# Mutating a nanobody against the UPF0235 protein GL267_00605

The target is the UPF0235 protein GL267_00605 from Acidithiobacillus.

Target sequence: MLPPYLRLQGDGLYLRVHVQPGAKADEITGCHGDALKIRLRARAMEGAANTALSAFLCATLHLRNSQITLVQGESARTKVLWIRAASTRTRSQLAEYATPSYPNPVHRKIR

Starting nanobody, numbered sequentially along the chain: QVQLQESGGGLVQAGGSLRLSCAASGNTSNVLGYGWYRQAPGKEREFVAAIFWNGNTDYADSVKGRFTISRDNAKNTVYLQMNSLKPEDTAVYYCASDMGDYWGQGTQVTVSS

Folding the sequences together gives this model.
């Protein structure tokens, strides 16, 4: 069963995220309800956070900017993104963030 | 449930234009977006264009600059304006809600050389 923040559709997926701006590092920190929690250094301004979110996801998931479209939550912390042509690697990587008790030195919890 | 009905397909010469329509009905208030896909004989169905609830759009590279997706919220209708058509654009065009939750029955577009 897929994590609640992922919905596969055709050759892409919808990704629900919860964004915390103003953090000390850019990182995925696990689940926040039915969303993937993402902390960003960017300021809490809407434009800066959305630009930083896209850049972080592209770097982390090996995506081009043209593959990511914000579809909901432009001015909200909880956002929905469409990711077109998501590779098997991207899908697997996103699913792994929902694995609790995963012994991963780079995995960080939200707290 | 969402019902989708495509229209506007037909036969057109290369370089010509067509406008496809997709009328949506049913429980459309929770739909995040609509898309157009196409399938040519012997090929896999491929993405063409999408328009999302917030108005953002996405296009396949093969149609950028030639095709424009738009939406009329009052009519619950999504349009695909297809310009500078090529024989390679010949396919059945499908409207989809949320990129594949519900599909229309398709409309044939044939571009003759």
């Amino acid at each position: 069963m897929l994590p609640p923040y992922l919905r596969l559709q055709g050759d892409g997926l919808y990704l629900r995220v919860h964004v915390q701006p103003g953090a000390k590092a850019d990182e995925i920190t696990g689940c926040h309800g039915d969303a993937l929690k993402i902390r960003l250094r960017a300021r809490a301004m809407e434009g800066a956070a959305n630009t930083a979110l896209s850049a972080f996801l592209c770097a982390t998931l090996h995506l081009r900017n043209s593959q990511i479209t914000l579809v909901q939550g432009e001015s909200a912390r909880t956002k929905v993104l469409w990711i077109r042509a998501a590779s098997t690697r991207t899908r697997s990587q996103l699913a792994e963030y929902a694995t609790p008790s995963y012994p991963n030195p780079v995995h960080r919890k939200i707290r | 449930q969402v019902q989708l009905q495509e229209s506007g397909g037909g036969l057109v010469q290369a370089g010509g234009s067509l406008r496809l329509s997709c009328a949506a009905s049913g429980n459309t208030s929770n739909v995040l977006g609509y898309g157009w896909y196409r399938q040519a004989p012997g090929k896999e169905r491929e993405f063409v264009a999408a328009i999302f609830w917030n108005g953002n759009t996405d296009y396949a590279d093969s149609v950028k600059g030639r095709f424009t997706i738009s939406r009329d919220n009052a009519k619950n209708t999504v349009y695909l304006q297809m310009n500078s058509l090529k024989p390679e654009d010949t396919a059945v065009y499908y409207c989809a809600s949320d990129m594949g939750d519900y599909w229309g029955q398709g409309t044939q577009v044939t571009v003759s050389s």

Nothing here is measured: the structures are predictions, and each mutation's effect is inferred from how a model rates the interface.

## Round 1: W53R

Trp53, in the nanobody's CDR2, rests against the target's Gln72. Swapping it for arginine is predicted to improve binding greatly, and W53R becomes the parent, the design that later mutations build on.

Arg53 only grazes the target's Val71, while the nanobody's Asp98 gains contact with the target's Tyr14. These small shifts don't explain so large a gain.

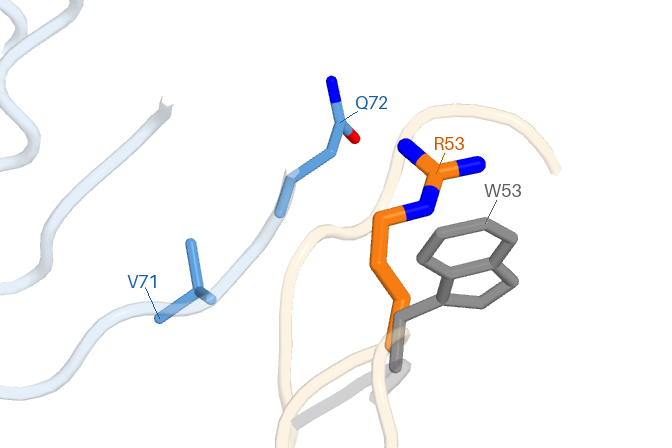
W53R near the target's Val71 and Gln72, with the old side chain gray, the new one orange and target residues blue. In every panel, a dashed line is a polar contact in that particular model; the discussion ignores those that don't recur across predictions.

## Round 2: N54V

Next door, Asn54 hydrogen-bonds to the target's backbone at Leu70 and Val71 and leans on Val71. With valine here, the design scores far below the parent.

Val54 keeps the Val71 contact but has no polar group to bond with the backbone, which is probably the main cost. Against the target's Tyr14, the nanobody's Met99 replaces Asp98.

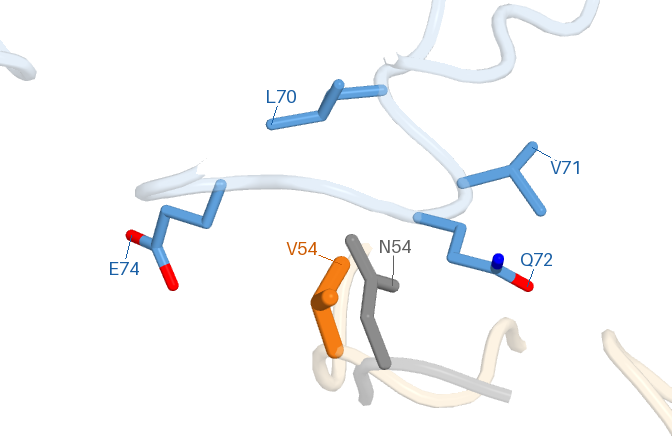
N54V with the target's Leu70, Val71, Gln72 and Glu74.

## Round 3: F52L

Phe52 in CDR2 nestles among the target's Tyr14, Thr69, Val71 and Trp82. Leucine in its place brings a large predicted loss.

The model cannot place this variant reliably. Leucine is still hydrophobic, but this partly aromatic patch may need the size and flat face of a phenyl ring.

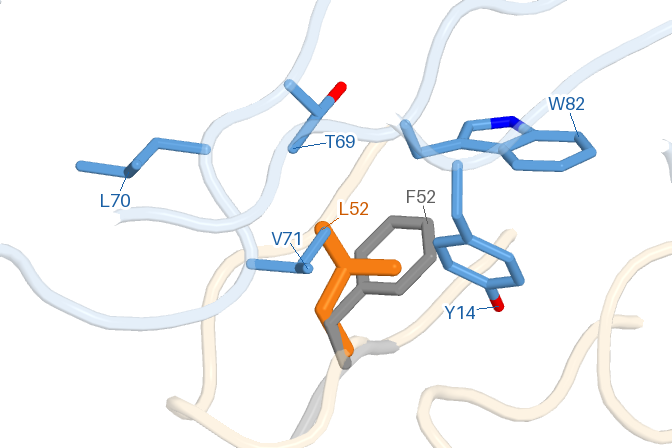
F52L laid onto the parent's pose, with the target's Tyr14, Thr69, Leu70, Val71 and Trp82.

## Round 4: N54W

Tryptophan now replaces Asn54, with its hydrogen bonds to the target's Leu70 and Val71 backbone. The variant comes out far behind in the prediction.

No dependable binding pose emerges. A bulky indole likely cannot reproduce the bonds that a small amide makes along a strand.

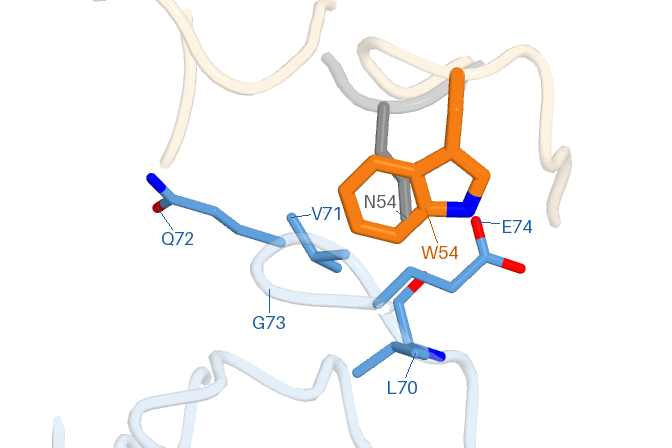
N54W with the target's Leu70, Val71, Gln72, Gly73 and Glu74.

## Round 5: L32I

Leu32 in CDR1 lies against the target's Tyr14. Changing it to isoleucine is predicted to strengthen binding, and the new parent carries both W53R and L32I.

Ile32 meets the target's Val71, Gln72 and Val80 instead, so branching closer to the backbone seems to steer it toward a different, largely hydrophobic spot. The nanobody's Tyr37 also reaches the target's Gln9, and its Asp98 forms a backbone hydrogen bond with the target's Arg7.

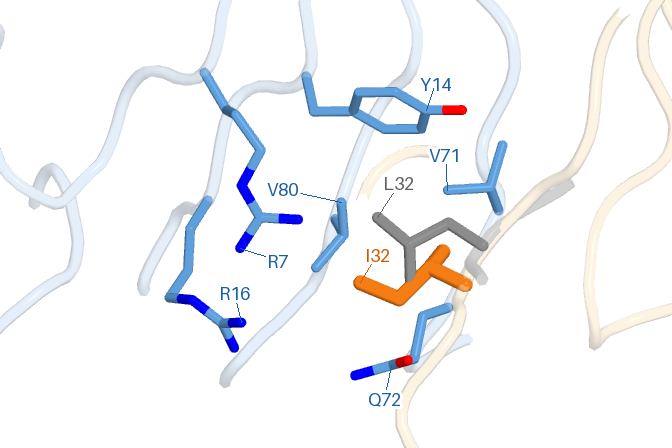
L32I with the target's Arg7, Tyr14, Arg16, Val71, Gln72 and Val80.

## Round 6: I32T

Ile32, sitting against the target's Val71, Gln72 and Val80, becomes threonine. This is predicted to impair binding severely.

Thr32 just brushes Gln72, and the nanobody's Tyr37 loses the target's Gln9. Threonine branches as isoleucine does but is shorter and polar, suggesting that the spot needs hydrophobic reach as well as shape.

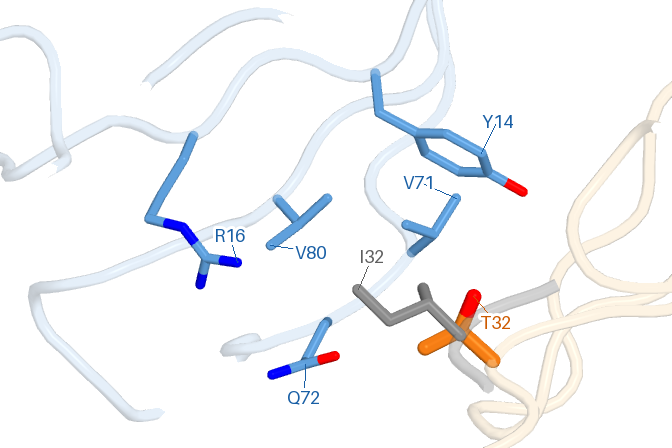
I32T with the target's Tyr14, Arg16, Val71, Gln72 and Val80.

## Round 7: S97T

Ser97 in CDR3 makes a backbone hydrogen bond with the target's Gln9. Threonine here gives a predicted gain, so S97T joins W53R and L32I in the parent.

The bond stays, and the changes come elsewhere. The nanobody's Tyr37, Phe47 and Met99 gain contacts with the target's Gly10, Asp11 and Arg7, respectively. Its Ile32 lets go of the target's Val71, and its Asp98 loses the bond to Arg7. Threonine favors extended backbones and may steady CDR3 alongside the target's strand.

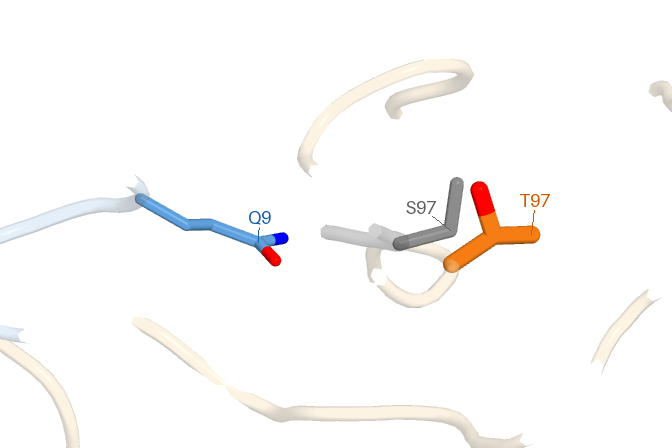
S97T beside the target's Gln9.

## Round 8: A96D

Ala96, at the base of CDR3, makes only glancing contact with the target's Gln9. The aspartate variant scores far below the parent.

Asp96 presses more closely on Gln9, and the nanobody's Ile32 regains the target's Val71. However, the nanobody's Phe47 and Tyr59 lose backbone hydrogen bonds with the target's Asp11 and Arg84, and its Met99 no longer rests against the target's Arg7. A larger, charged group here may nudge the interface out of alignment.

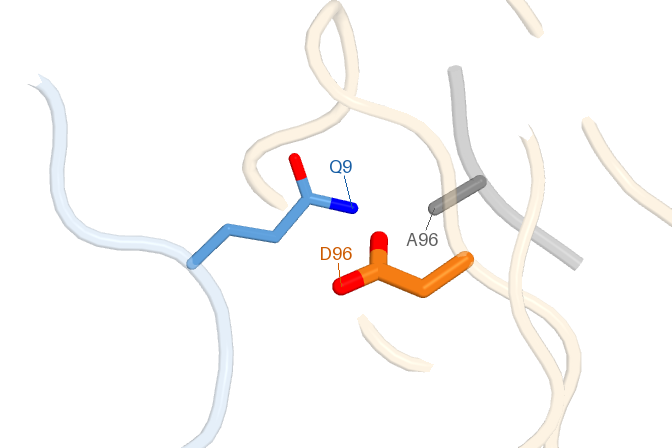
A96D beside the target's Gln9.

## Round 9: M99V

Met99 in CDR3 forms backbone hydrogen bonds with the target's Arg7 and Gln9 and lies against Arg7 and Tyr14. Shortening it to valine is predicted to weaken binding.

Val99 hardly reaches Arg7. The nanobody's Gly100 loses its bond to Gln9, its Asp101 loses a salt bridge to Arg7, and its Phe47 parts from the target's Asp11. Contacts gained by the nanobody's Ile32, Tyr37 and Asp98 apparently don't compensate. Methionine's long, flexible chain may help seat the whole loop.

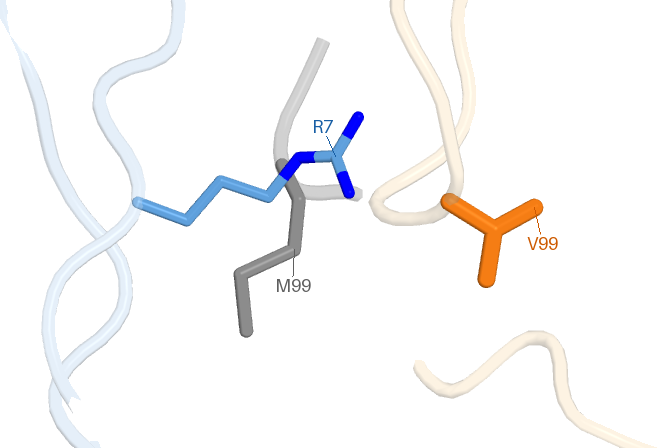
M99V near the target's Arg7, with the parent laid onto the variant's pose.

## Round 10: D58F

Asp58 in CDR2 hydrogen-bonds to the target's Trp82 and forms a salt bridge with its Arg84, fitting snugly against both. Putting phenylalanine here produces a large predicted loss.

The model finds no convincing placement. A ring can stack with tryptophan or arginine in principle, but this site appears to depend on the carboxylate's polar bonds.

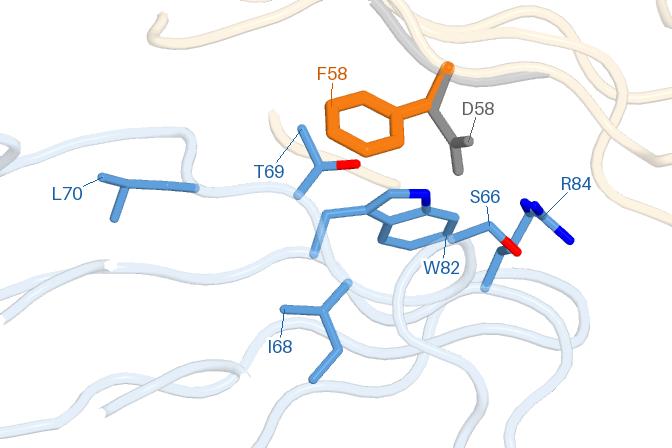
D58F laid onto the parent's pose, with the target's Ser66, Ile68, Thr69, Leu70, Trp82 and Arg84.

## Round 11: D58A

The same Asp58, partner to the target's Trp82 and Arg84, is trimmed to alanine. The design falls far behind the parent in the prediction.

Ala58 only skims the target's Thr69 and Trp82, with no salt bridge or hydrogen bond. CDR3 picks up contacts, but the nanobody's Ile32 and Tyr37 lose some. Since alanine adds no bulk, the missing carboxylate is the likely cause.

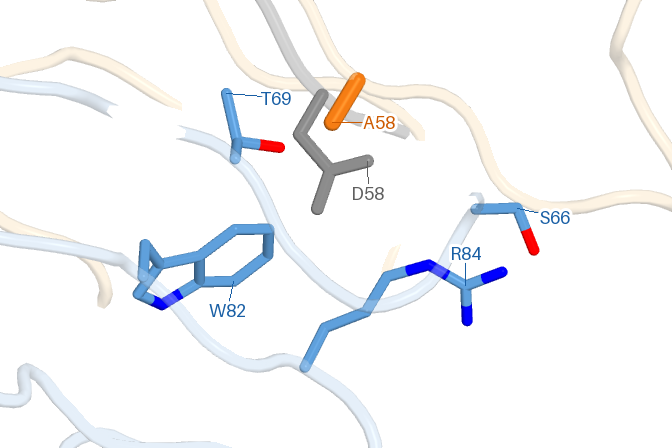
D58A with the target's Ser66, Thr69, Trp82 and Arg84.

## Round 12: N54L

In this parent, Asn54 bonds to the backbone of the target's Leu70 and touches Val71. Leucine in its place is predicted to weaken binding sharply.

Leu54 sits loosely by the target's Val71 and Glu74, and the nanobody's Asn56 slips off the target's Thr69. Leucine resembles asparagine in shape, which points to the amide chemistry as what matters.

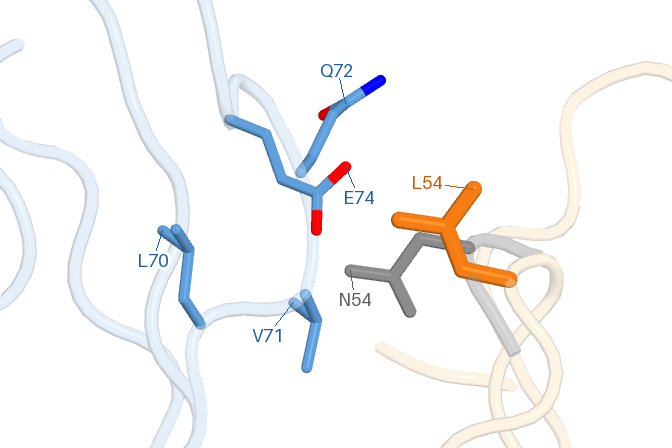
N54L with the target's Leu70, Val71, Gln72 and Glu74.

## Round 13: F52Y

Tyrosine adds a hydroxyl to Phe52, the ring lodged among the target's Tyr14, Thr69, Val71 and Trp82. The result scores far below the parent.

Its pose is too uncertain to read contacts from. The hydroxyl may crowd the site or end up buried without a partner. Together with F52L, this suggests a close fit to phenylalanine.

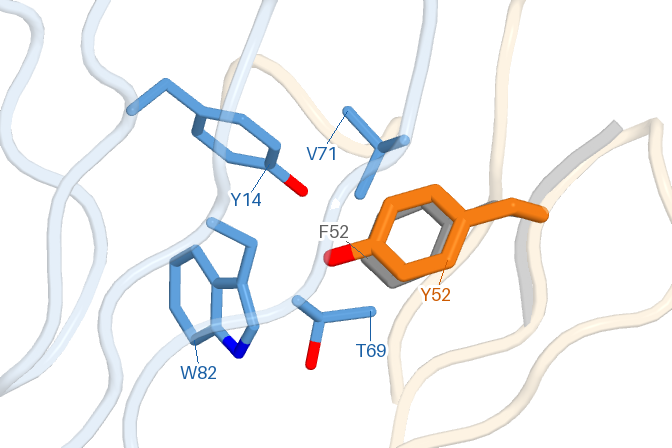
F52Y laid onto the parent's pose, with the target's Tyr14, Thr69, Val71 and Trp82.

## Round 14: N56E

Asn56 in CDR2 rests on the target's Thr69 and hydrogen-bonds to the Leu70 backbone. Glutamate here is predicted to impair binding heavily.

The model does not settle on a complex. Glutamate is longer and charged, and it cannot donate a hydrogen bond, so it probably makes a poor partner for this stretch of backbone.

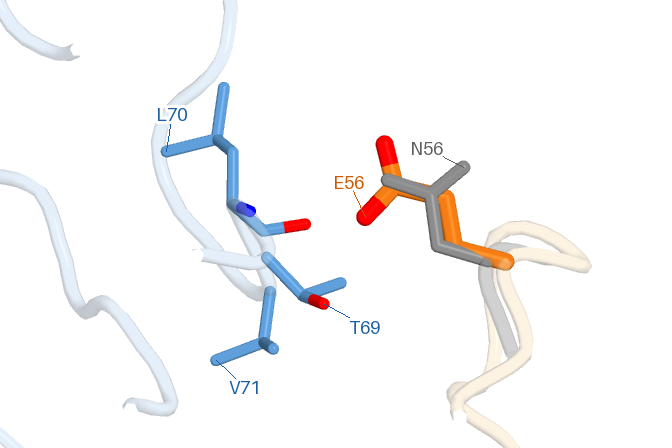
N56E laid onto the parent's pose, with the target's Thr69, Leu70 and Val71.

## Round 15: N54R

Arginine takes the place of Asn54, which touches the target's Val71 and bonds to the Leu70 backbone. The outcome is a large predicted loss.

Arg54 forms a salt bridge with the target's Glu74, but the Leu70 bond goes. The nanobody's Asn56 loses its own bond to Leu70, and both it and Phe52 leave the target's Thr69. The new charge pair seems a poor trade for a well-seated CDR2.

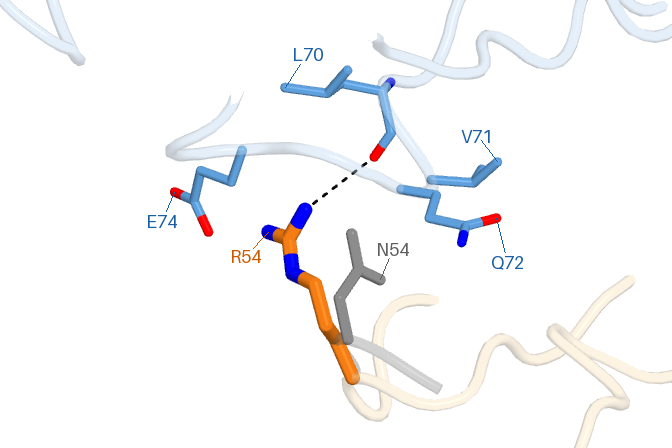
N54R with the target's Leu70, Val71, Gln72 and Glu74.

## Round 16: D58E

Glutamate keeps the charge of Asp58, which bonds to the target's Trp82 and Arg84, and adds a methylene. This design comes out far behind in the prediction.

The model offers no trustworthy pose. Charge alone appears insufficient: the carboxylate probably has to sit at aspartate's distance from the backbone to engage both partners.

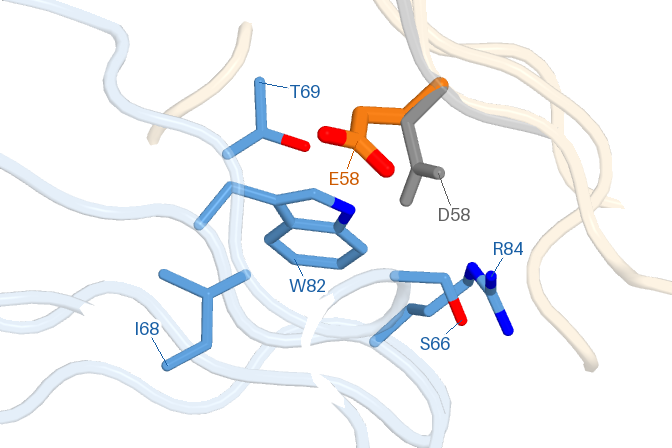
D58E laid onto the parent's pose, with the target's Ser66, Ile68, Thr69, Trp82 and Arg84.

## Round 17: N56Y

Asn56, in contact with the target's Thr69 and the Leu70 backbone, becomes tyrosine. The mutation is predicted to weaken binding greatly.

How this variant would dock remains unclear. Like glutamate, tyrosine is longer than asparagine and lacks its amide, so it likely cannot make the same close backbone bond.

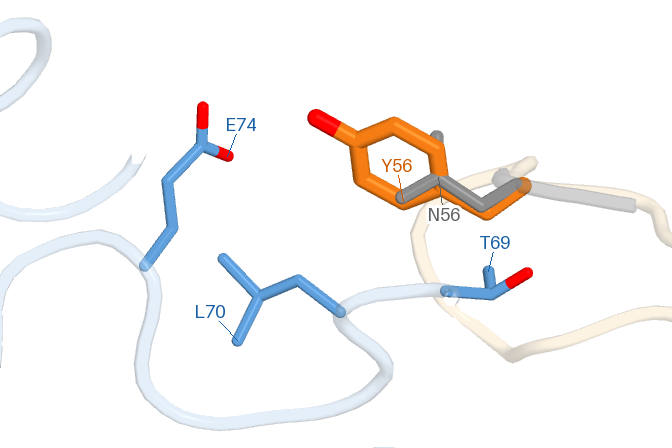
N56Y laid onto the parent's pose, with the target's Thr69, Leu70 and Glu74.

## Round 18: D101Q

Asp101 in CDR3 forms a salt bridge with the target's Arg7. With neutral glutamine, the design scores far below the parent.

Gln101 makes no consistent contact with the target. The nanobody's Tyr37 gains a hydrogen bond to the target's Gln9, but that seems too little to replace the charge pair.

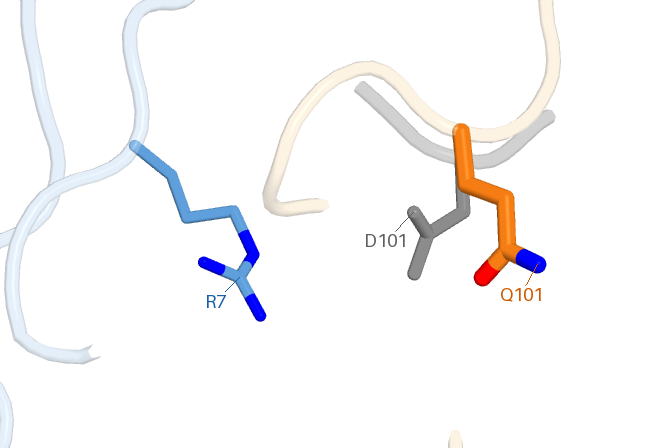
D101Q near the target's Arg7.

## The resulting design

The best design carries W53R, L32I and S97T. It scores far above the starting nanobody, and its interface is predicted with confidence.

Final sequence: QVQLQESGGGLVQAGGSLRLSCAASGNTSNVIGYGWYRQAPGKEREFVAAIFRNGNTDYADSVKGRFTISRDNAKNTVYLQMNSLKPEDTAVYYCATDMGDYWGQGTQVTVSS

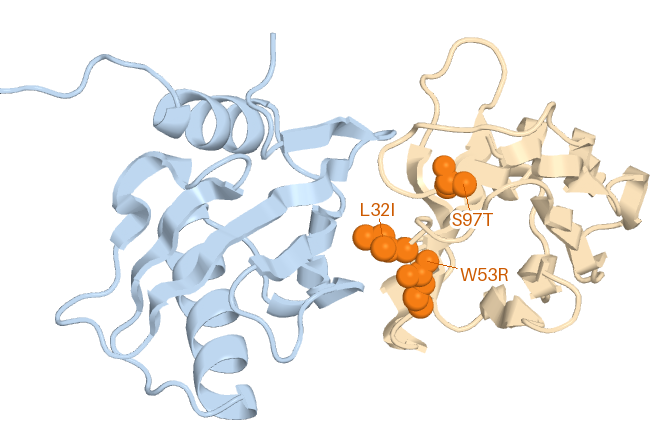
The final complex, with the target pale blue, the nanobody pale orange and the side chains that differ from the start as orange spheres.

## What this target wants from a binder

The predictions favor a precisely fitted CDR2. The nanobody's position 52 wants phenylalanine, set among the target's Tyr14, Thr69, Val71 and Trp82. Positions 54 and 56 want asparagines that bond to the target's Leu70 backbone, and position 58 wants aspartate for the target's Trp82 and Arg84. Arginine is preferred over tryptophan at 53, though the contacts don't show why.

In CDR1, the model favors isoleucine at 32, against the target's Gln72 and Val80. In CDR3, which runs along the target's Arg7 and Gln9, it favors small alanine at 96, threonine at 97, long methionine at 99 and an aspartate at 101 to pair with Arg7. The nanobody's framework adds contacts that no mutation tests directly, including Tyr37 with the target's Gln9, Phe47 with its Trp82 and Arg84, and Asp61 with its Arg64 and Arg84.

The predictions argue against shortening the hydrophobic side chains at 32 and 99, putting an acid at 96, removing the charge at 58 or 101, and trading backbone hydrogen bonds for bulk or a new salt bridge. Even close substitutes such as F52Y and D58E bring large predicted losses, so exact size appears to matter here as much as chemical class.